# Editing a minibinder against the U8 snoRNA-decapping enzyme

A phenylalanine on a surface loop marks the binding site on the U8 snoRNA-decapping enzyme of *Macrostomum lignano*. Around it lie a leucine on a strand, a helix rich in glutamates and several loops carrying aspartates. The binder, 63 residues long, meets this surface with its second and third helices.

Target sequence: MLKELSYSESFAPEYSSLTRAAHLMLHSRLPERQVFGTPSQHAVLMGLRFDGCLGFIGGLIDADDASVEAGLAREIREEIGAELAPTKEHFLCAHVNLDSGIVLYFYTMSVPQELFCSIEKAAAAWHDHGHETLGCVRVPCYRLASNPMLGIVAFMRHNFVGNARQQLAAGLVRAEAFTAEEMRQILLDAEH

Starting binder: MSFEKIIDILDYLIYKVKTKEEYYELKQLIRELIKKYKDRKERRRLRHALELLISKYEYMQNS

Every structure and outcome here is computed, and no binding has been measured. Each mutant is made from the best design so far and compared with it. All edits are in the binder, and target residues are marked as such.

## Arginine 43 to lysine, glutamate 58 to phenylalanine

This pair of third-helix edits gives a predicted loss. Lys43 keeps the salt bridge to target Asp64. Phe58 rests against target Gly162 but cannot make the hydrogen bonds that glutamate made to target Asn97 and Ser100. Binder Arg44 also loses its bridge to target Glu132. The missing polar contacts may explain the result, though neither edit is tested alone.

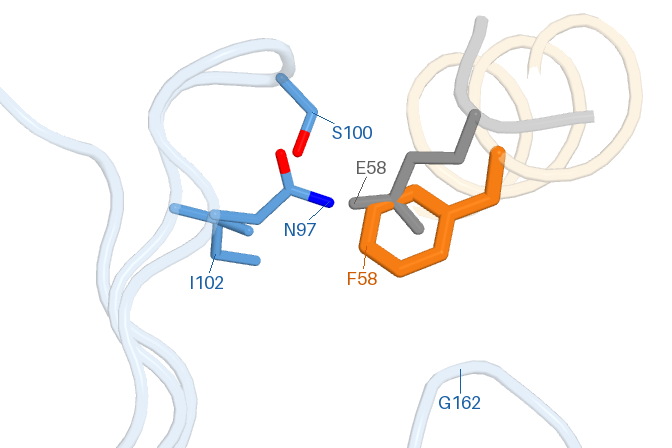
Glutamate 58 to phenylalanine near target Asn97, Ser100, Ile102 and Gly162, with the old side chain gray, the new one orange and target residues blue. In every panel, a dashed line is a polar contact in that particular model; some don't hold up in repeat predictions, and the text doesn't count them.

## Arginine 43 to phenylalanine, arginine 47 to glutamine

The predicted loss is large. Phe43 gives up the bridge to target Asp64 and only grazes Asp62. Gln47 still lies against target Leu60, but arginine's bridges to target Asp62, Glu75 and Glu78 are gone. Removing positive charge from so acidic a patch probably costs more than a new bridge from binder Arg40 to target Glu78 repays.

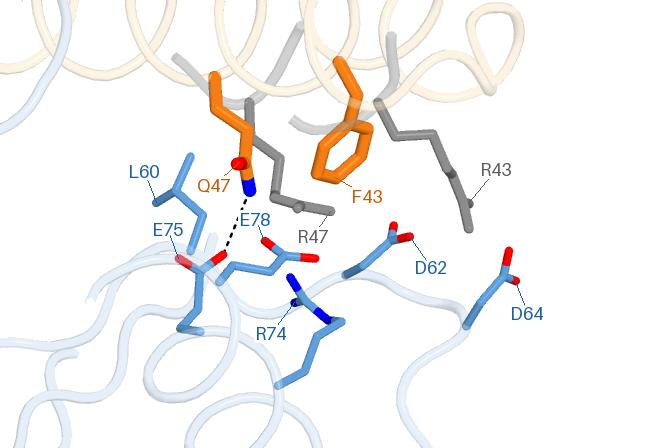
Arginine 47 to glutamine and arginine 43 to phenylalanine, with target Leu60, Asp62, Asp64, Arg74, Glu75 and Glu78.

## Tyrosine 23 to methionine, isoleucine 34 to arginine, arginine 43 to lysine

These edits bring a large predicted loss, and the binder can no longer be placed reliably. Beforehand, Tyr23 on the second helix lies against target Ser100 and hydrogen-bonds to its backbone, Ile34 brushes target Asp62, and Arg43 pairs with target Asp64. Methionine lacks tyrosine's hydroxyl, which may matter, but there are no dependable new contacts to show the cause.

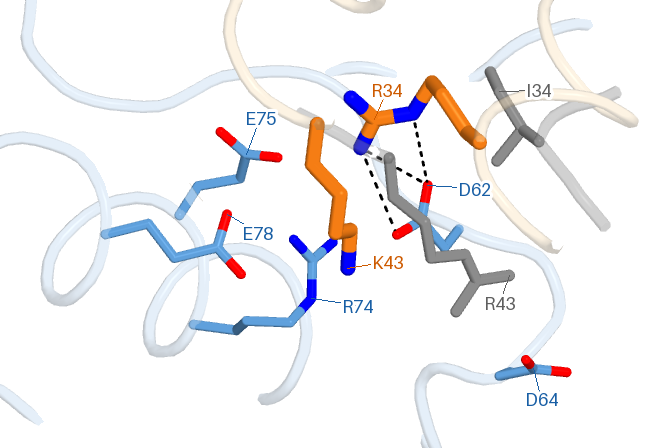
Arginine 43 to lysine and isoleucine 34 to arginine, with target Asp62, Asp64, Arg74, Glu75 and Glu78.

## Lysine 18 to arginine, histidine 48 to phenylalanine, glutamate 51 to lysine

The mutant shows a predicted gain and becomes the best design so far. Loop position 18 has no lasting target contact before or after. On the third helix, Phe48 keeps histidine's contact with target Phe50 and adds Glu132. Glu51 only lay against target Leu60, whereas Lys51 also reaches target Phe50 and forms salt bridges with Glu75, Glu79 and Glu132.

Lysine plausibly suits this spot because its hydrocarbon stem covers nonpolar residues while its tip meets acids that would repel glutamate. The edits arrive together, however, so none can take sole credit.

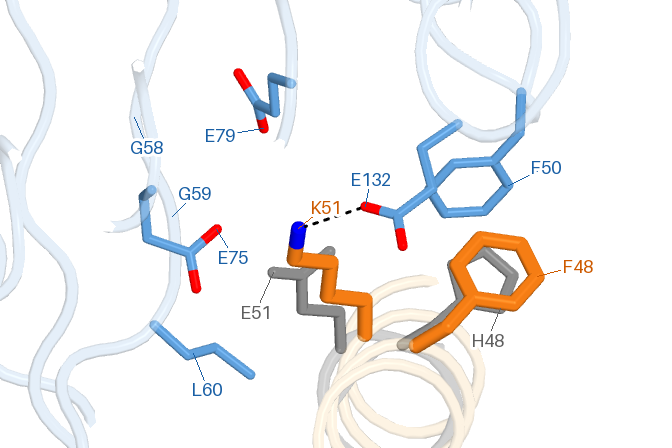
Glutamate 51 to lysine and histidine 48 to phenylalanine, with target Phe50, Leu60, Glu75, Glu79 and Glu132.

## Arginine 31 to threonine, arginine 43 to tyrosine, phenylalanine 48 to histidine

A large predicted loss follows. Thr31, on the second helix, loses arginine's hydrogen bonds to the backbone of target Ser17 and Leu18. Tyr43 trades salt bridges with target Asp62 and Asp64 for a hydrogen bond and packing at Asp62. His48 hydrogen-bonds to target Glu132 but leaves Phe50. The new bonds seem a poor exchange for the lost reach, charge and ring contact.

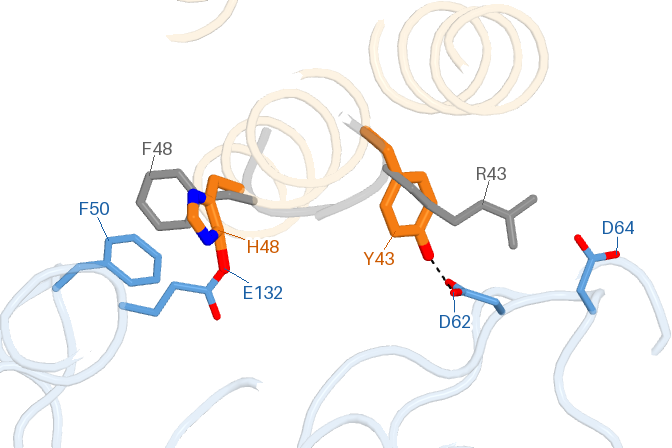
Phenylalanine 48 to histidine and arginine 43 to tyrosine, with target Phe50, Asp62, Asp64 and Glu132.

## Tyrosine 57 to lysine, glutamate 58 to threonine

Together these produce a large predicted loss. Lys57 stays against target Ser100 but drops tyrosine's packing and hydrogen bond at Asp99. The shorter Thr58 loses glutamate's hold on target Ser100. Binder Tyr24, Lys51 and Ile54 also shed contacts, suggesting that this end of the third helix steadies the wider interface.

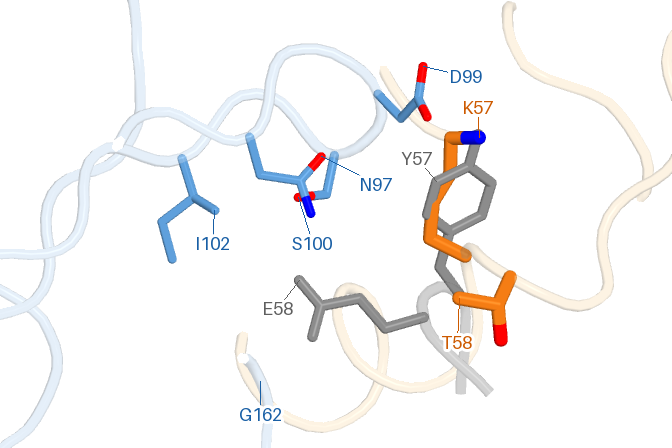
Tyrosine 57 to lysine and glutamate 58 to threonine, with target Asn97, Asp99, Ser100, Ile102 and Gly162.

## Lysine 20 to threonine, phenylalanine 48 to valine, tyrosine 57 to lysine

The outcome is a large predicted loss. Thr20, on the second helix, gives up lysine's bridge to target Asp99, and Lys57 forms one there in place of tyrosine's hydrogen bond. Val48 touches target Glu132 but no longer Phe50, and binder Glu58 loses its bond to target Ser100. A relocated salt bridge apparently cannot make up for two aromatic rings.

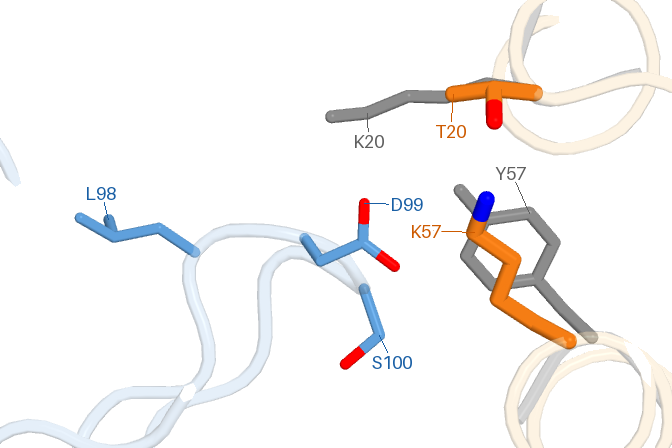
Tyrosine 57 to lysine and lysine 20 to threonine, with target Leu98, Asp99 and Ser100.

## Tyrosine 24 to phenylalanine, lysine 27 to arginine

These conservative second-helix edits yield a predicted loss. Phe24 sits against target Ser100 and Gly101 but lacks the hydroxyl that bonded to the backbone of Asp99 and Gly101. Arg27 keeps lysine's backbone bonds to target Ser100 and Gly101 but misses Thr19. Binder Tyr57 and Glu58 lose hydrogen bonds too, so this loop seems to need precisely placed polar groups.

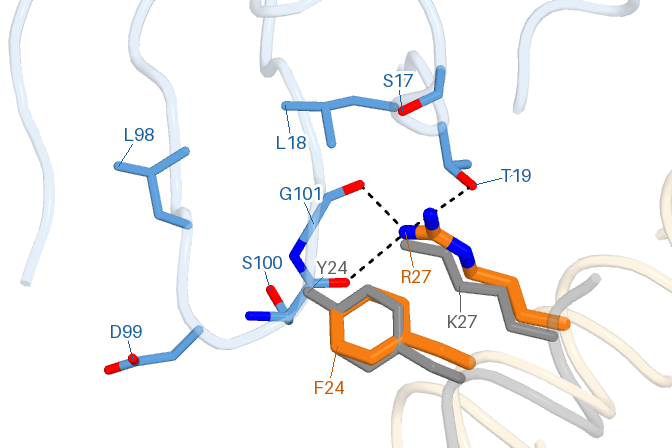
Lysine 27 to arginine and tyrosine 24 to phenylalanine, with target Ser17 to Thr19 and Leu98 to Gly101.

## Leucine 52 to valine, glutamine 61 to isoleucine

The result is a predicted gain, and both third-helix edits carry forward. Val52 touches target Phe50, as leucine did. Ile61 settles against target Asp99, which glutamine only skimmed, while binder Lys20 and Tyr57 lose their contacts with that aspartate. A snugger fit is possible, but the contacts do not clearly explain the gain.

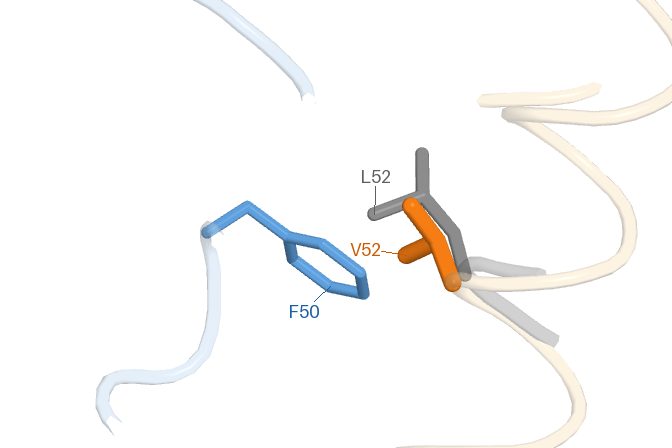
Leucine 52 to valine beside target Phe50.

## Tyrosine 24 to glutamate, lysine 51 to glutamine

This mutant registers a predicted loss. Glu24 loses tyrosine's packing and backbone hydrogen bonds at the target's Asp99 to Gly101 loop, and brings a negative charge near that aspartate. Gln51 keeps target Leu60 but gives up Phe50 and the bridge to Glu132. Either change could account for the result.

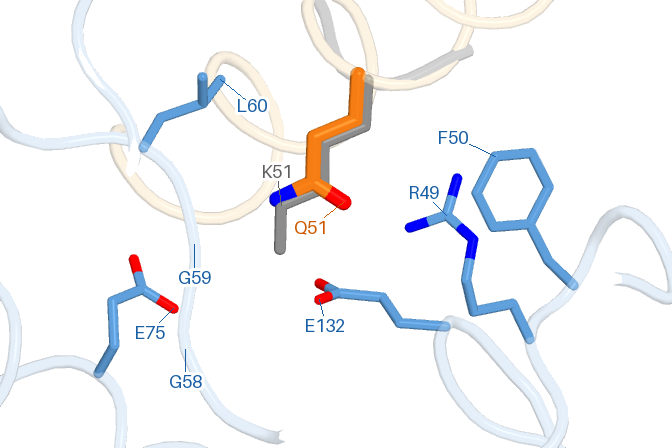
Lysine 51 to glutamine, with target Arg49, Phe50, Leu60, Glu75 and Glu132.

## Tyrosine 23 to arginine, arginine 44 to lysine, leucine 50 to phenylalanine

The predicted loss is large, with no trustworthy placement of the binder. In the best design so far, Tyr23 bonds to target Ser100, Arg44 bridges target Glu78 and Glu132, and Leu50 lies against target Leu60. Lysine preserves the charge at 44 and phenylalanine the nonpolar character at 50, but both alter shape. The cause remains unresolved.

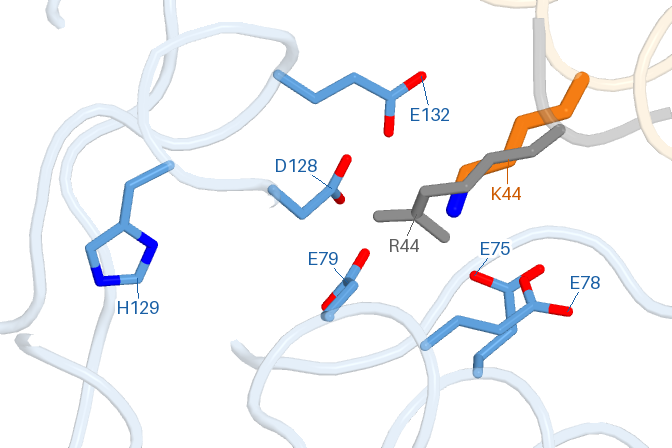
Arginine 44 to lysine, with target Glu75, Glu78, Glu79, Asp128, His129 and Glu132.

## Tyrosine 23 to arginine, arginine 43 to asparagine, arginine 47 to asparagine

Here too the predicted loss is large and the binder's position uncertain. The edits remove the ring that lay on target Ser100 and the charges that paired with target Asp62, Asp64, Glu75 and Glu78. Short, neutral asparagines cannot form those bridges, so two separate parts of the interface are probably weakened at once.

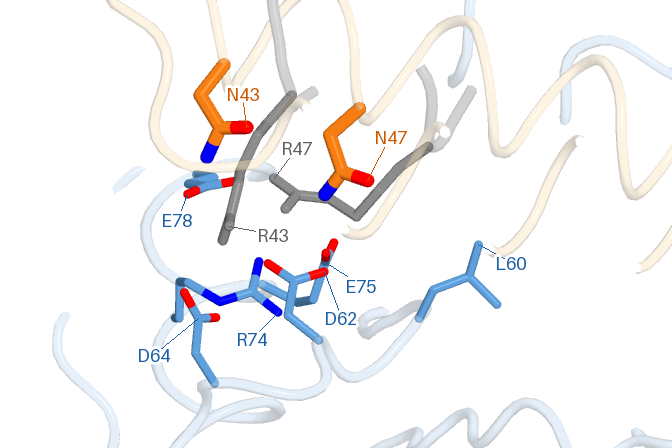
Arginine 47 to asparagine and arginine 43 to asparagine, overlaid on the earlier design's pose, with target Leu60, Asp62, Asp64, Arg74, Glu75 and Glu78.

## Arginine 47 to valine, tyrosine 57 to asparagine

The two edits lead to a large predicted loss. Val47, like glutamine earlier, retains target Leu60 without arginine's salt bridges, suggesting that packing alone is insufficient here. Asn57 scarcely reaches target Ser100, where tyrosine rested, and binder Glu58 comes away from it too. New bridges from binder Lys20 and Arg40 do not compensate.

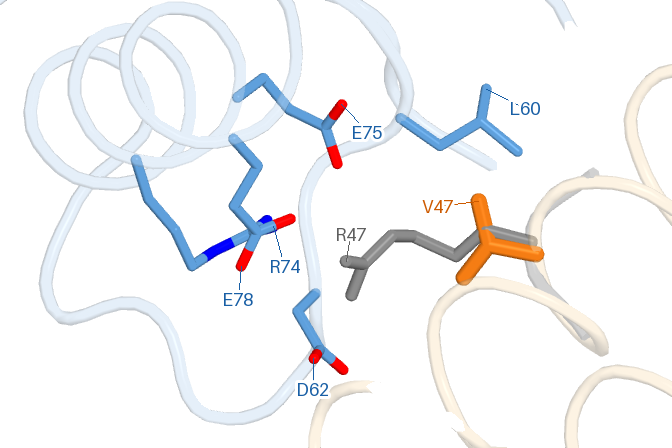
Arginine 47 to valine, with target Leu60, Asp62, Arg74, Glu75 and Glu78.

## Arginine 44 to tyrosine, valine 52 to leucine

This combination incurs a large predicted loss. Tyr44 offers a hydrogen bond to target Glu132 in place of salt bridges to Glu78 and Glu132. Leu52 still touches target Phe50 and was present in earlier best designs, so the lost charge at 44 is the likelier cause, though it is not isolated.

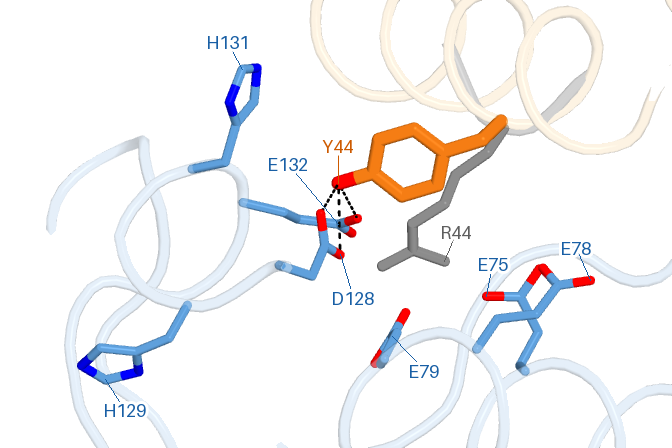
Arginine 44 to tyrosine, with target Glu75, Glu78, Glu79, His131 and Glu132.

## Tyrosine 23 to leucine, phenylalanine 48 to leucine, lysine 51 to methionine

The mutant comes out as a large predicted loss. Leu23 touches target Ser100 without the hydrogen bond. Leu48 keeps target Phe50 but loses His131 and Glu132, and Met51 keeps target Leu60 but loses Phe50 and the Glu132 bridge. Binder Tyr24 also loses its backbone bonds to the target. Nonpolar contact alone seems unable to replace the hydroxyl, ring and charge.

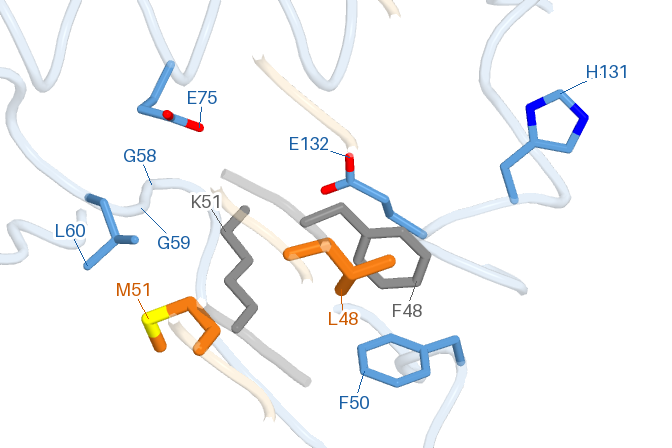
Lysine 51 to methionine and phenylalanine 48 to leucine, with target Phe50, Leu60, Glu75, His131 and Glu132.

## What this target wants from a binder

The best design overall carries lysine 18 to arginine, histidine 48 to phenylalanine, glutamate 51 to lysine, leucine 52 to valine and glutamine 61 to isoleucine. It is a predicted gain over the start, with a confidently modelled interface.

Final binder: MSFEKIIDILDYLIYKVRTKEEYYELKQLIRELIKKYKDRKERRRLRFALKVLISKYEYMINS

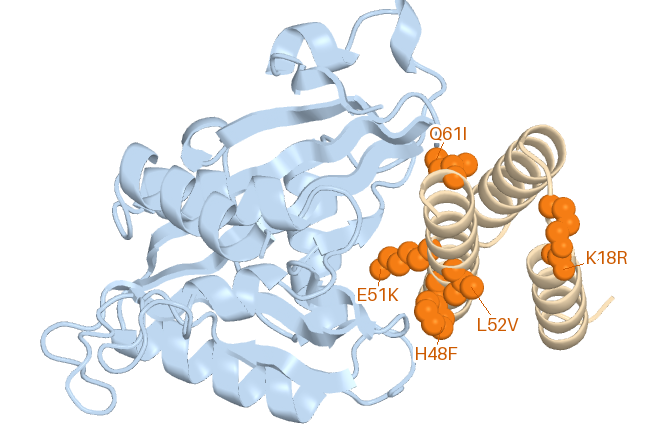
The whole final complex, with the target pale blue, the binder pale orange and side chains that differ from the start as orange spheres.

Because every mutant combines edits, preferences at single positions are inferences. Facing the target's Asp62, Asp64, Glu75, Glu78 and Glu132, the predictions favor long, positive side chains: arginine at binder positions 43, 44 and 47, and lysine at 51. Around target Phe50 and Leu60 they favor nonpolar cover from binder Phe48, Leu50, Val52 and the stem of Lys51.

At the target's Asp99 to Gly101 loop, they favor hydrogen bonds from binder Tyr23, Tyr24, Lys27 and Glu58, with Tyr57 and Ile61 packed alongside. Binder Arg31 extends these bonds to the backbone of target Ser17.

The predictions argue against neutral residues at the acidic patch, smaller side chains at 48, and replacing the interface tyrosines or Glu58. Even substitutions that look conservative can remove hydrogen bonds that appear to hold the binder in place.